# Substitutions in a nanobody against HrpD

The target was HrpD, a type III secretion protein from *Pseudomonas*; the sequence used may represent a single domain.

Target sequence: MALASPEQIDLAIALLDLTCHPNLDSPLCDEHRKWCERLAKALHPGALLQPDDDPLQLLRAWVEPAVWQRLRLRLAPHRVQAIERTYLSLDDAHGRLNTLWQAIVWRIAATHSELTHR

Starting nanobody: QVQLQESGGGLVQPGGSLRLSCAASGFPLSDYLVGWVRQAPGEGREWVSAILPSSDKTYYADSVKGRFTIARDNVKNTLYLLMDSLKSDDTAVYYCARSTSDWRVRVDSIDYWGQGTQVTVSS

The two are predicted to dock like this:
Amino acid sequence: MALASPEQIDLAIALLDLTCHPNLDSPLCDEHRKWCERLAKALHPGALLQPDDDPLQLLRAWVEPAVWQRLRLRLAPHRVQAIERTYLSLDDAHGRLNTLWQAIVWRIAATHSELTHR
Amino acid sequence: QVQLQESGGGLVQPGGSLRLSCAASGFPLSDYLVGWVRQAPGEGREWVSAILPSSDKTYYADSVKGRFTIARDNVKNTLYLLMDSLKSDDTAVYYCARSTSDWRVRVDSIDYWGQGTQVTVSS
């Protein structure tokens, strides 16, 4: 899975959070912020995630249950517990969710390659 | 019981350095977004620096980037802020803080902070 490290997961979550809510204050660099803004205009993903909800819910909704069972072992127990108590209905949004995550994974792979070549 | 206790503040000259420490008890620092919040006289609180759970990814306010370094010692359960090249604008009470949000650096997400330690930068 392309999101193998905790750093990659944290970046993916930050990108998704900002893309869903582009007017948040964010510590992401300008390149990432502009990228998120463009993706938000293309996908309009704001309805996928309530403003105060943990964006990790959307990762859980996207990956297979077996993948989530492995990922949860690397996350803080209180966060896992909160996520697993929450029901998230995507209705007809599965295609948009998949497109959103594919874009984010691509972005992280591009960013990771730049860091490792330095 | 969750507790955060800061130390290491003091009076320094501009250009000087300080190291702040925060002893945490009641929770592992590695499980939460934790960091340093400061409040200058007559101003609101602002995150100065934070470190994310598990990944050790760090955040710095623009005003302190390149001058401040956050570090977490998971064995001692202690958080540090190394402050170099201090300016008069850095004068504030500095608080060690824990966030209820593990993904956003927001002051309104803080659920615990300590008593604070005063940092005064004056010539």
């Amino acid at each position: 899975m392309a999101l193998a490290s905790p750093e990659q997961i944290d970046l993916a979550i930050a990108l998704l959070d900002l893309t869903c809510h582009p007017n948040l204050d964010s510590p992401l660099c300008d390149e990432h912020r502009k990228w998120c803004e463009r993706l938000a205009k293309a996908l309009h993903p704001g309805a996928l995630l309530q403003p105060d909800d943990d964006p990790l819910q959307l990762l859980r909704a996207w990956v297979e249950p077996a993948v989530w069972q492995r990922l949860r072992l690397r996350l803080a127990p209180h966060r896992v517990q909160a996520i697993e108590r929450t029901y998230l209905s995507l209705d007809d949004a599965h295609g948009r969710l998949n497109t959103l995550w594919q874009a984010i994974v691509w972005r992280i792979a591009a960013t990771h390659s730049e860091l490792t070549h330095r | 019981q969750v507790q955060l206790q800061e130390s290491g503040g003091g009076l320094v000259q501009p250009g000087g350095s300080l190291r702040l420490s925060c002893a945490a008890s009641g929770f592992p620092l590695s499980d939460y977004l934790v960091g340093w919040v400061r409040q200058a006289p007559g101003e609101g609180r602002e995150w100065v620096s934070a470190i994310l759970p598990s990944s050790d990814k760090t955040y710095y306010a623009d005003s302190v980037k390149g001058r401040f370094t956050i570090a977490r010692d998971n064995v001692k359960n202690t958080l540090y802020l190394l402050m170099d090249s201090l300016k008069s604008d850095d004068t504030a009470v500095y608080y060690c803080a824990r966030s209820t949000s593990d993904w956003r650096v927001r002051v309104d997400s803080i659920d615990y902070w300590g008593q604070g330690t005063q940092v005064t930068v004056s010539s």

Numbering runs sequentially along each chain, without an antibody scheme. All structures and binding effects described here were predicted, not measured.

The site on HrpD combined acidic residues (E7, D10, D17 and the D52–D54 loop), nonpolar surfaces (I13, L24, P27, P55, L75 and A76) and a helix bearing H78 and R79. All three CDR loops of the binder met it. Each design was made from the running best, initially the starting nanobody.

## Design 1: Y32→N and S54→M

Together, these substitutions rendered the binder stickier toward the target in the prediction. In CDR1, N32 only grazed target H78, against which tyrosine had rested. In CDR2, serine had hardly reached target P6, whereas M54 lay against P6, I9, D10 and L75. Binder W103 also gained target I13. Methionine's longer, nonpolar chain probably outweighed the lost ring contact. Both substitutions were carried forward.

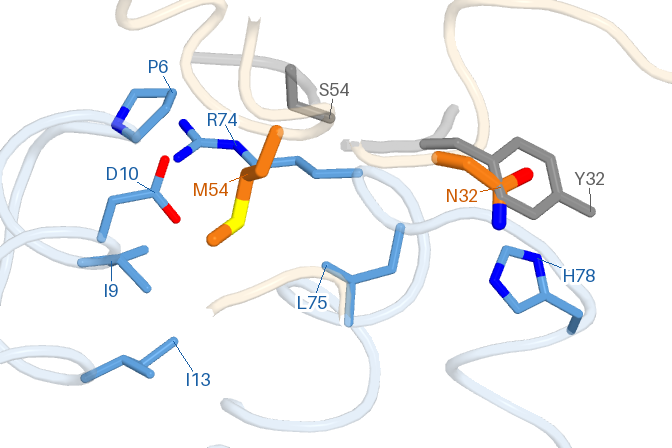
S54→M and Y32→N, with old side chains gray, new ones orange, and target residues including P6, I9, L75 and H78 blue. Here and below, any dashes link polar atoms that lie close in one sampled model; the text follows the consensus of the predictions, so the two can differ.

## Design 2: N32→Y and R104→Y

With this pair included, the binder was predicted to fall far below the running best. In CDR3, R104 had formed salt bridges with target D17 and D52, touched L24 and hydrogen-bonded to the P51 backbone. Neutral tyrosine cannot replace salt bridges, a plausible cause, though the variant could not be placed reliably.

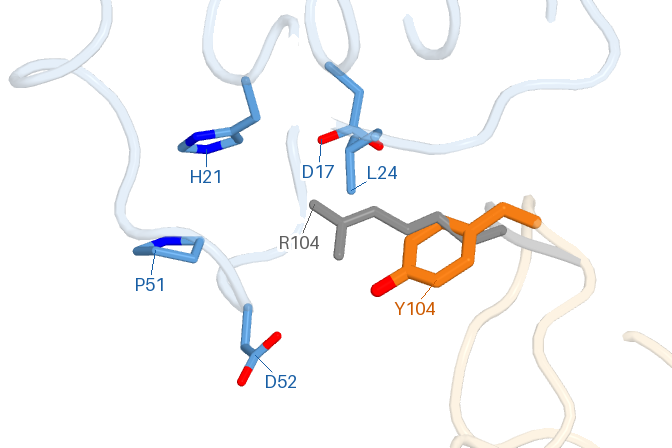
R104→Y laid onto the earlier pose, near target D17, L24, P51 and D52.

## Design 3: W103→Y and S109→D

In this variant, the modelled hold on the target was much weaker. W103 in CDR3 had spanned target I13, D17 and D53–P55, while S109 in the same loop had no lasting contact. No dependable pose emerged. The smaller ring may have covered too little surface, or the added negative charge may have disfavored an acidic site.

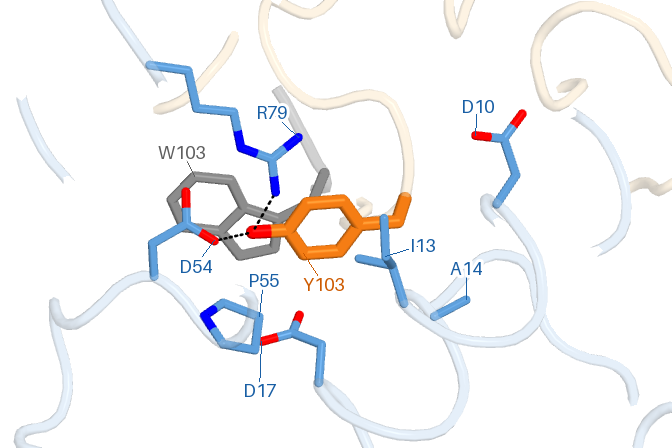
W103→Y among target I13, D17, D54 and P55.

## Design 4: S55→H and R104→M

Computed binding showed a large loss relative to the running best, and the pose was uncertain. S55 in CDR2 had nestled against target P6 and E7 and hydrogen-bonded to D10, where histidine may be too bulky. Methionine at binder position 104 kept a long chain but lacked the charge to pair with target D17 and D52.

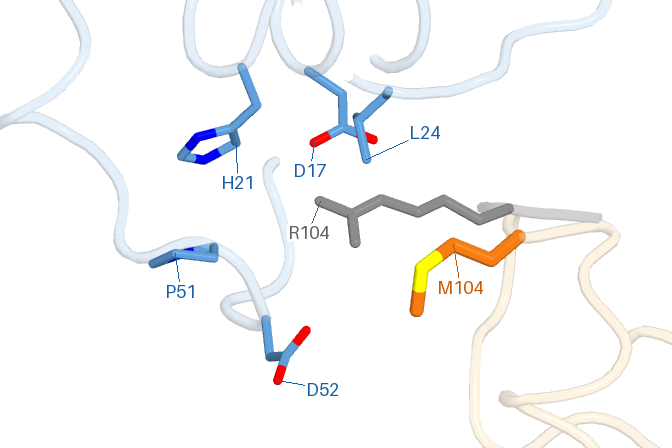
R104→M laid onto the earlier pose, near target D17, L24 and D52.

## Design 5: N32→Y

This substitution improved predicted affinity and was kept. The restored CDR1 ring lay against target H78, which asparagine had scarcely reached. The new running best differed from the start only by S54→M, establishing methionine's benefit. It differed from design 2 only at binder position 104, tying that loss to R104→Y.

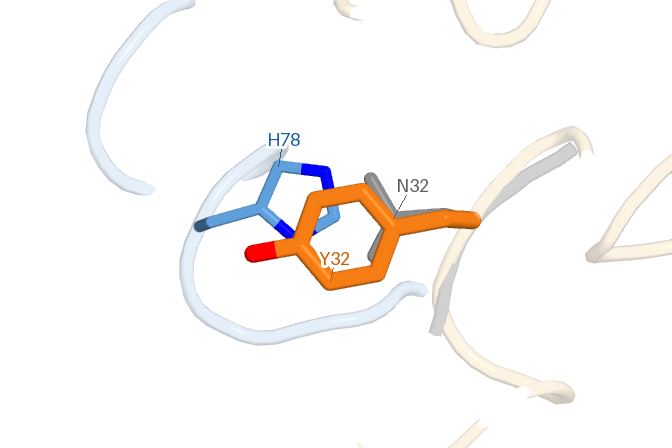
N32→Y beside target H78.

## Design 6: S55→K and Y59→W

Once the binder acquired these CDR2 substitutions, the complex was expected to be far less stable. S55 had hydrogen-bonded to target D10, and Y59 had rested on target P27. Although lysine complements an acidic surface in charge, either larger side chain might have crowded the interface. Without a trustworthy pose, the cause remained open.

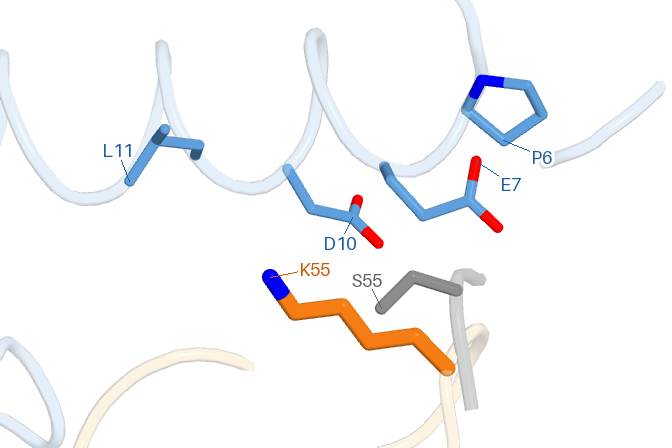
S55→K near target P6, E7 and D10.

## Design 7: Y59→R and R104→N

These changes made the binder much less sticky in the model, with no settled placement. The first removed the aromatic face resting on target P27. The second left a short, neutral side chain, unlikely to bridge target D17 and D52 as arginine had.

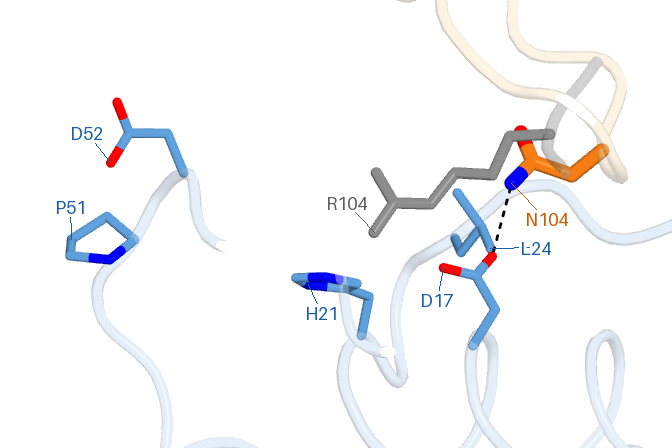
R104→N near target D17, P51 and D52.

## Design 8: Y32→T and W103→K

Carrying this pair, the binder was predicted to underperform the running best by a wide margin. It gave up the rings that had covered target H78 and D53–P55. Its new contacts could not be assigned, but lysine's positive charge apparently did not compensate for the lost aromatic surfaces.

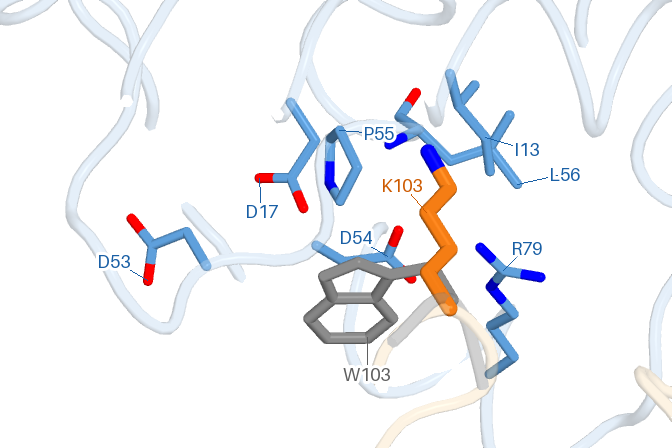
W103→K laid onto the earlier pose, near target D53, D54 and P55.

## Design 9: D31→V

In the D31→V variant, the computed hold was weaker. Aspartate in CDR1 had sat against target A76, whereas valine only brushed A76 and H78. Its branched shape may have fitted poorly, even beside a nonpolar partner.

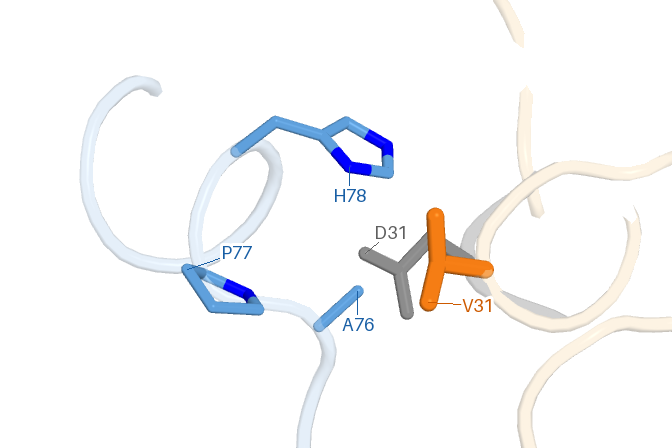
D31→V beside target A76, P77 and H78.

## Design 10: D31→Y and Y32→N

For this pair, predicted binding showed a loss against the running best. Binder Y31 kept target A76 and added P77, but N32 had no lasting contact in place of tyrosine's with target H78. As design 5 suggested, losing that ring probably cost more than the neighboring ring returned.

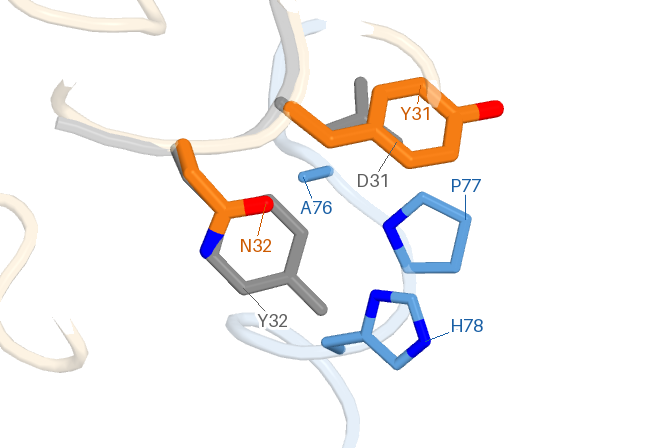
D31→Y and Y32→N beside target A76, P77 and H78.

## Design 11: K57→T and D102→S

These substitutions greatly improved predicted affinity, and both entered the running best. In CDR2, K57 had lacked a steady partner, while T57 touched and hydrogen-bonded to target D10. In CDR3, S102 lost aspartate's hydrogen bond to target H78 but stayed against R79.

Nearby, binder M54 exchanged target P6, I9 and D10 for A76. Binder D56 gained a backbone hydrogen bond with target E7, although this brought like charges together. The new bonds may have helped, as may shedding negative charge from CDR3, but neither substitution was tested alone.

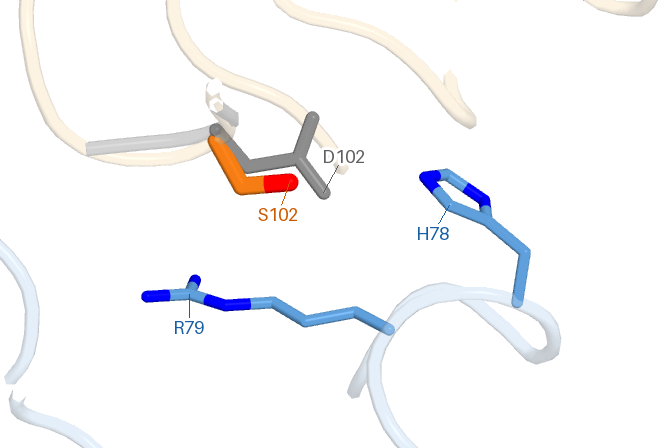
D102→S beside target H78 and R79.

## Design 12: M54→S and W103→Y

With these substitutions, the complex was expected to be much less stable, and its arrangement was unresolved. Binder M54 had covered target L75 and A76. W103 had contacted target I13 and D53–P55 and now also hydrogen-bonded to D17. Shrinking both side chains presumably sacrificed useful packing.

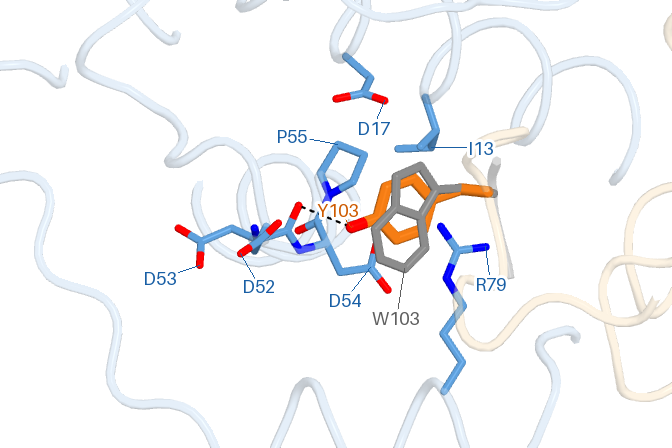
W103→Y near target I13, D17 and D52–P55.

## Design 13: T57→S and W103→Y

This pair left the binder far less sticky in the prediction. Y103 retained target D54 and P55 but lost I13, D53 and the hydrogen bond to D17, suggesting that tyrosine could not match tryptophan's span. S57 lost threonine's bond to target D10 and merely skimmed E7.

Binder M54 traded target A76 for I9, and binder D56 lost its bond to target E7. Binder S55 gained contact with E7 and a backbone bond with target D10, evidently without making up the difference.

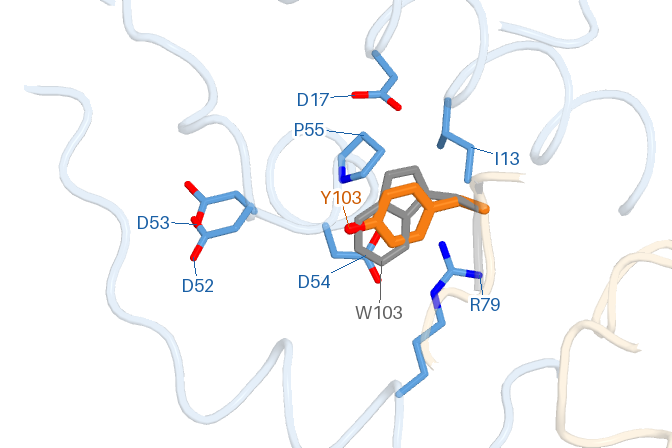
W103→Y with target I13, D17, D54 and P55.

## Design 14: D56→G and W103→Y

With both changes present, the binder was predicted to trail far behind the running best. D56 had bonded to target E7 through a backbone contact. Glycine removed the charge repulsion but may have loosened CDR2, while tyrosine again shrank the CDR3 ring. No reliable pose distinguished these explanations.

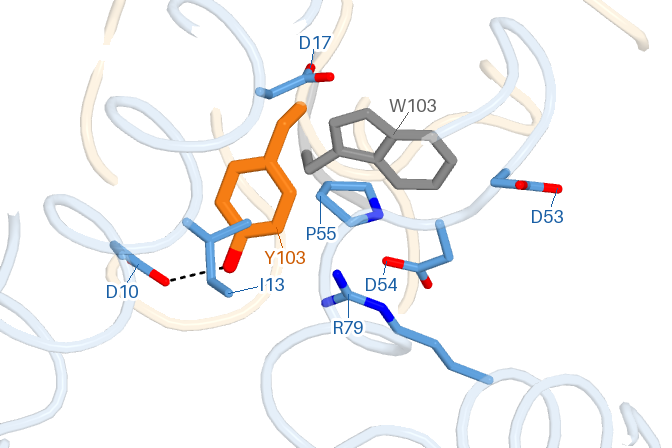
W103→Y near target D10, I13, D17 and D53–P55.

## Design 15: D31→N and M54→I

Here the modelled hold was much weaker. N31 preserved aspartate's contact with target A76. I54 kept target L75 but lost A76, and binder D56 parted from target E7. Branched isoleucine may have seated CDR2 less well than flexible methionine, though an effect of N31 could not be excluded.

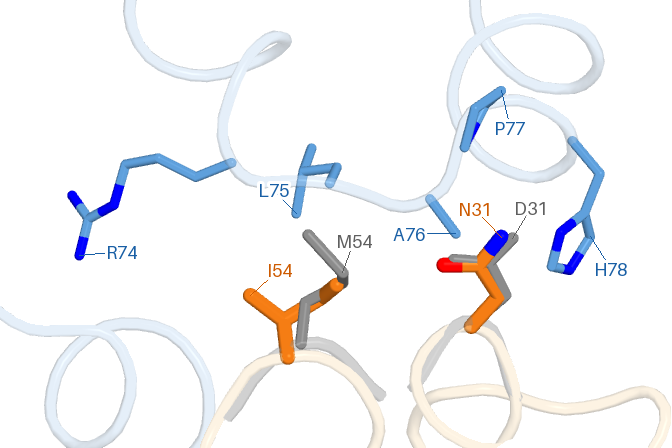
M54→I and D31→N along target R74–H78.

## Design 16: S102→N and W103→M

Computed binding fell steeply relative to the running best, leaving no credible pose. S102 had rested against target R79, where asparagine added bulk. Methionine lacked both tryptophan's flat ring and the NH able to bond with target D17, so hydrophobicity alone may not suffice there.

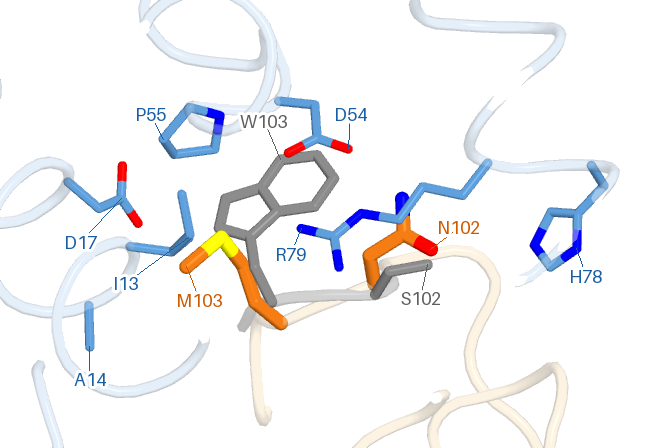
W103→M and S102→N laid onto the earlier pose, near target I13, D17, P55 and R79.

## Design 17: D31→S and S102→Y

These substitutions sharply weakened predicted affinity. S31 largely lost aspartate's contact with target A76, while Y102, like serine, rested on target R79. CDR2 contacts shifted as in design 13, including loss of the bond between binder D56 and target E7. The bulky tyrosine may have displaced the binder, but the local contacts did not explain so large a drop.

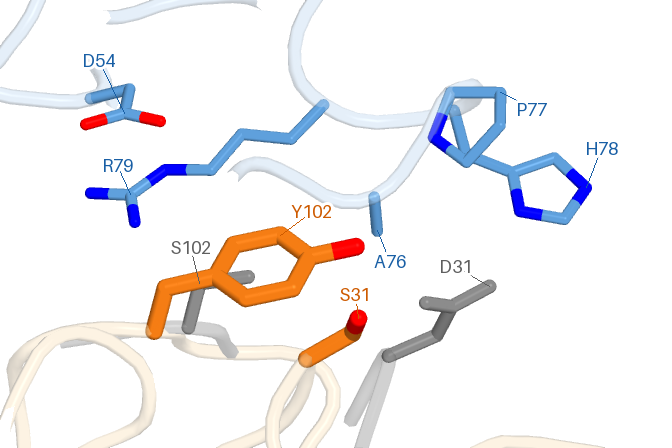
S102→Y and D31→S near target D54, A76, H78 and R79.

## The overall best

Design 11 ranked highest, carrying S54→M, K57→T and D102→S. Its interface was modelled with confidence, and its predicted binding was far better than the start's.

Final sequence: QVQLQESGGGLVQPGGSLRLSCAASGFPLSDYLVGWVRQAPGEGREWVSAILPMSDTTYYADSVKGRFTIARDNVKNTLYLLMDSLKSDDTAVYYCARSTSSWRVRVDSIDYWGQGTQVTVSS

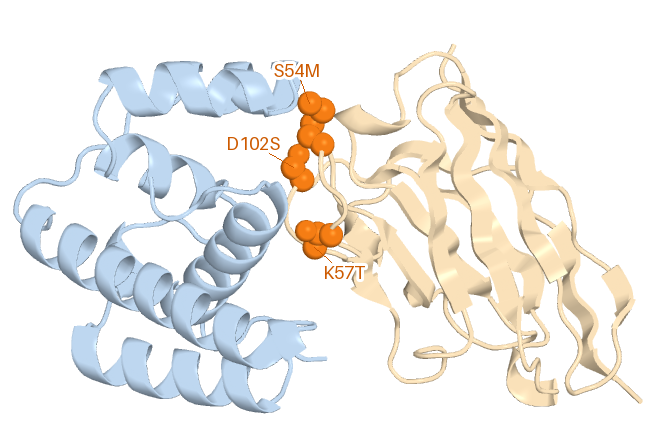
The final complex, with the target pale blue, the binder pale orange and side chains differing from the start as orange spheres.

## What HrpD wants from a binder

In CDR3, the predictions favored arginine at 104, pairing with target D17 and D52, and tryptophan at 103, reaching from target I13 to P55. Every design replacing either fared far worse, although W103 was never changed alone.

In CDR2, they favored flexible, nonpolar methionine at 54 beside target L75 and A76. In CDR1, they favored an aromatic ring at 32 against target H78, with aspartate retained at 31. Paired substitutions gave less direct support for small hydroxyl side chains at 55 and 57 facing target D10, serine at 102 beside target R79, and tyrosine at 59 on target P27.

The predictions argued against neutralizing binder position 104, shrinking the rings at 32 or 103, or placing valine at 31. More tentatively, they disfavored branching at 54 and added bulk at 55 or 102.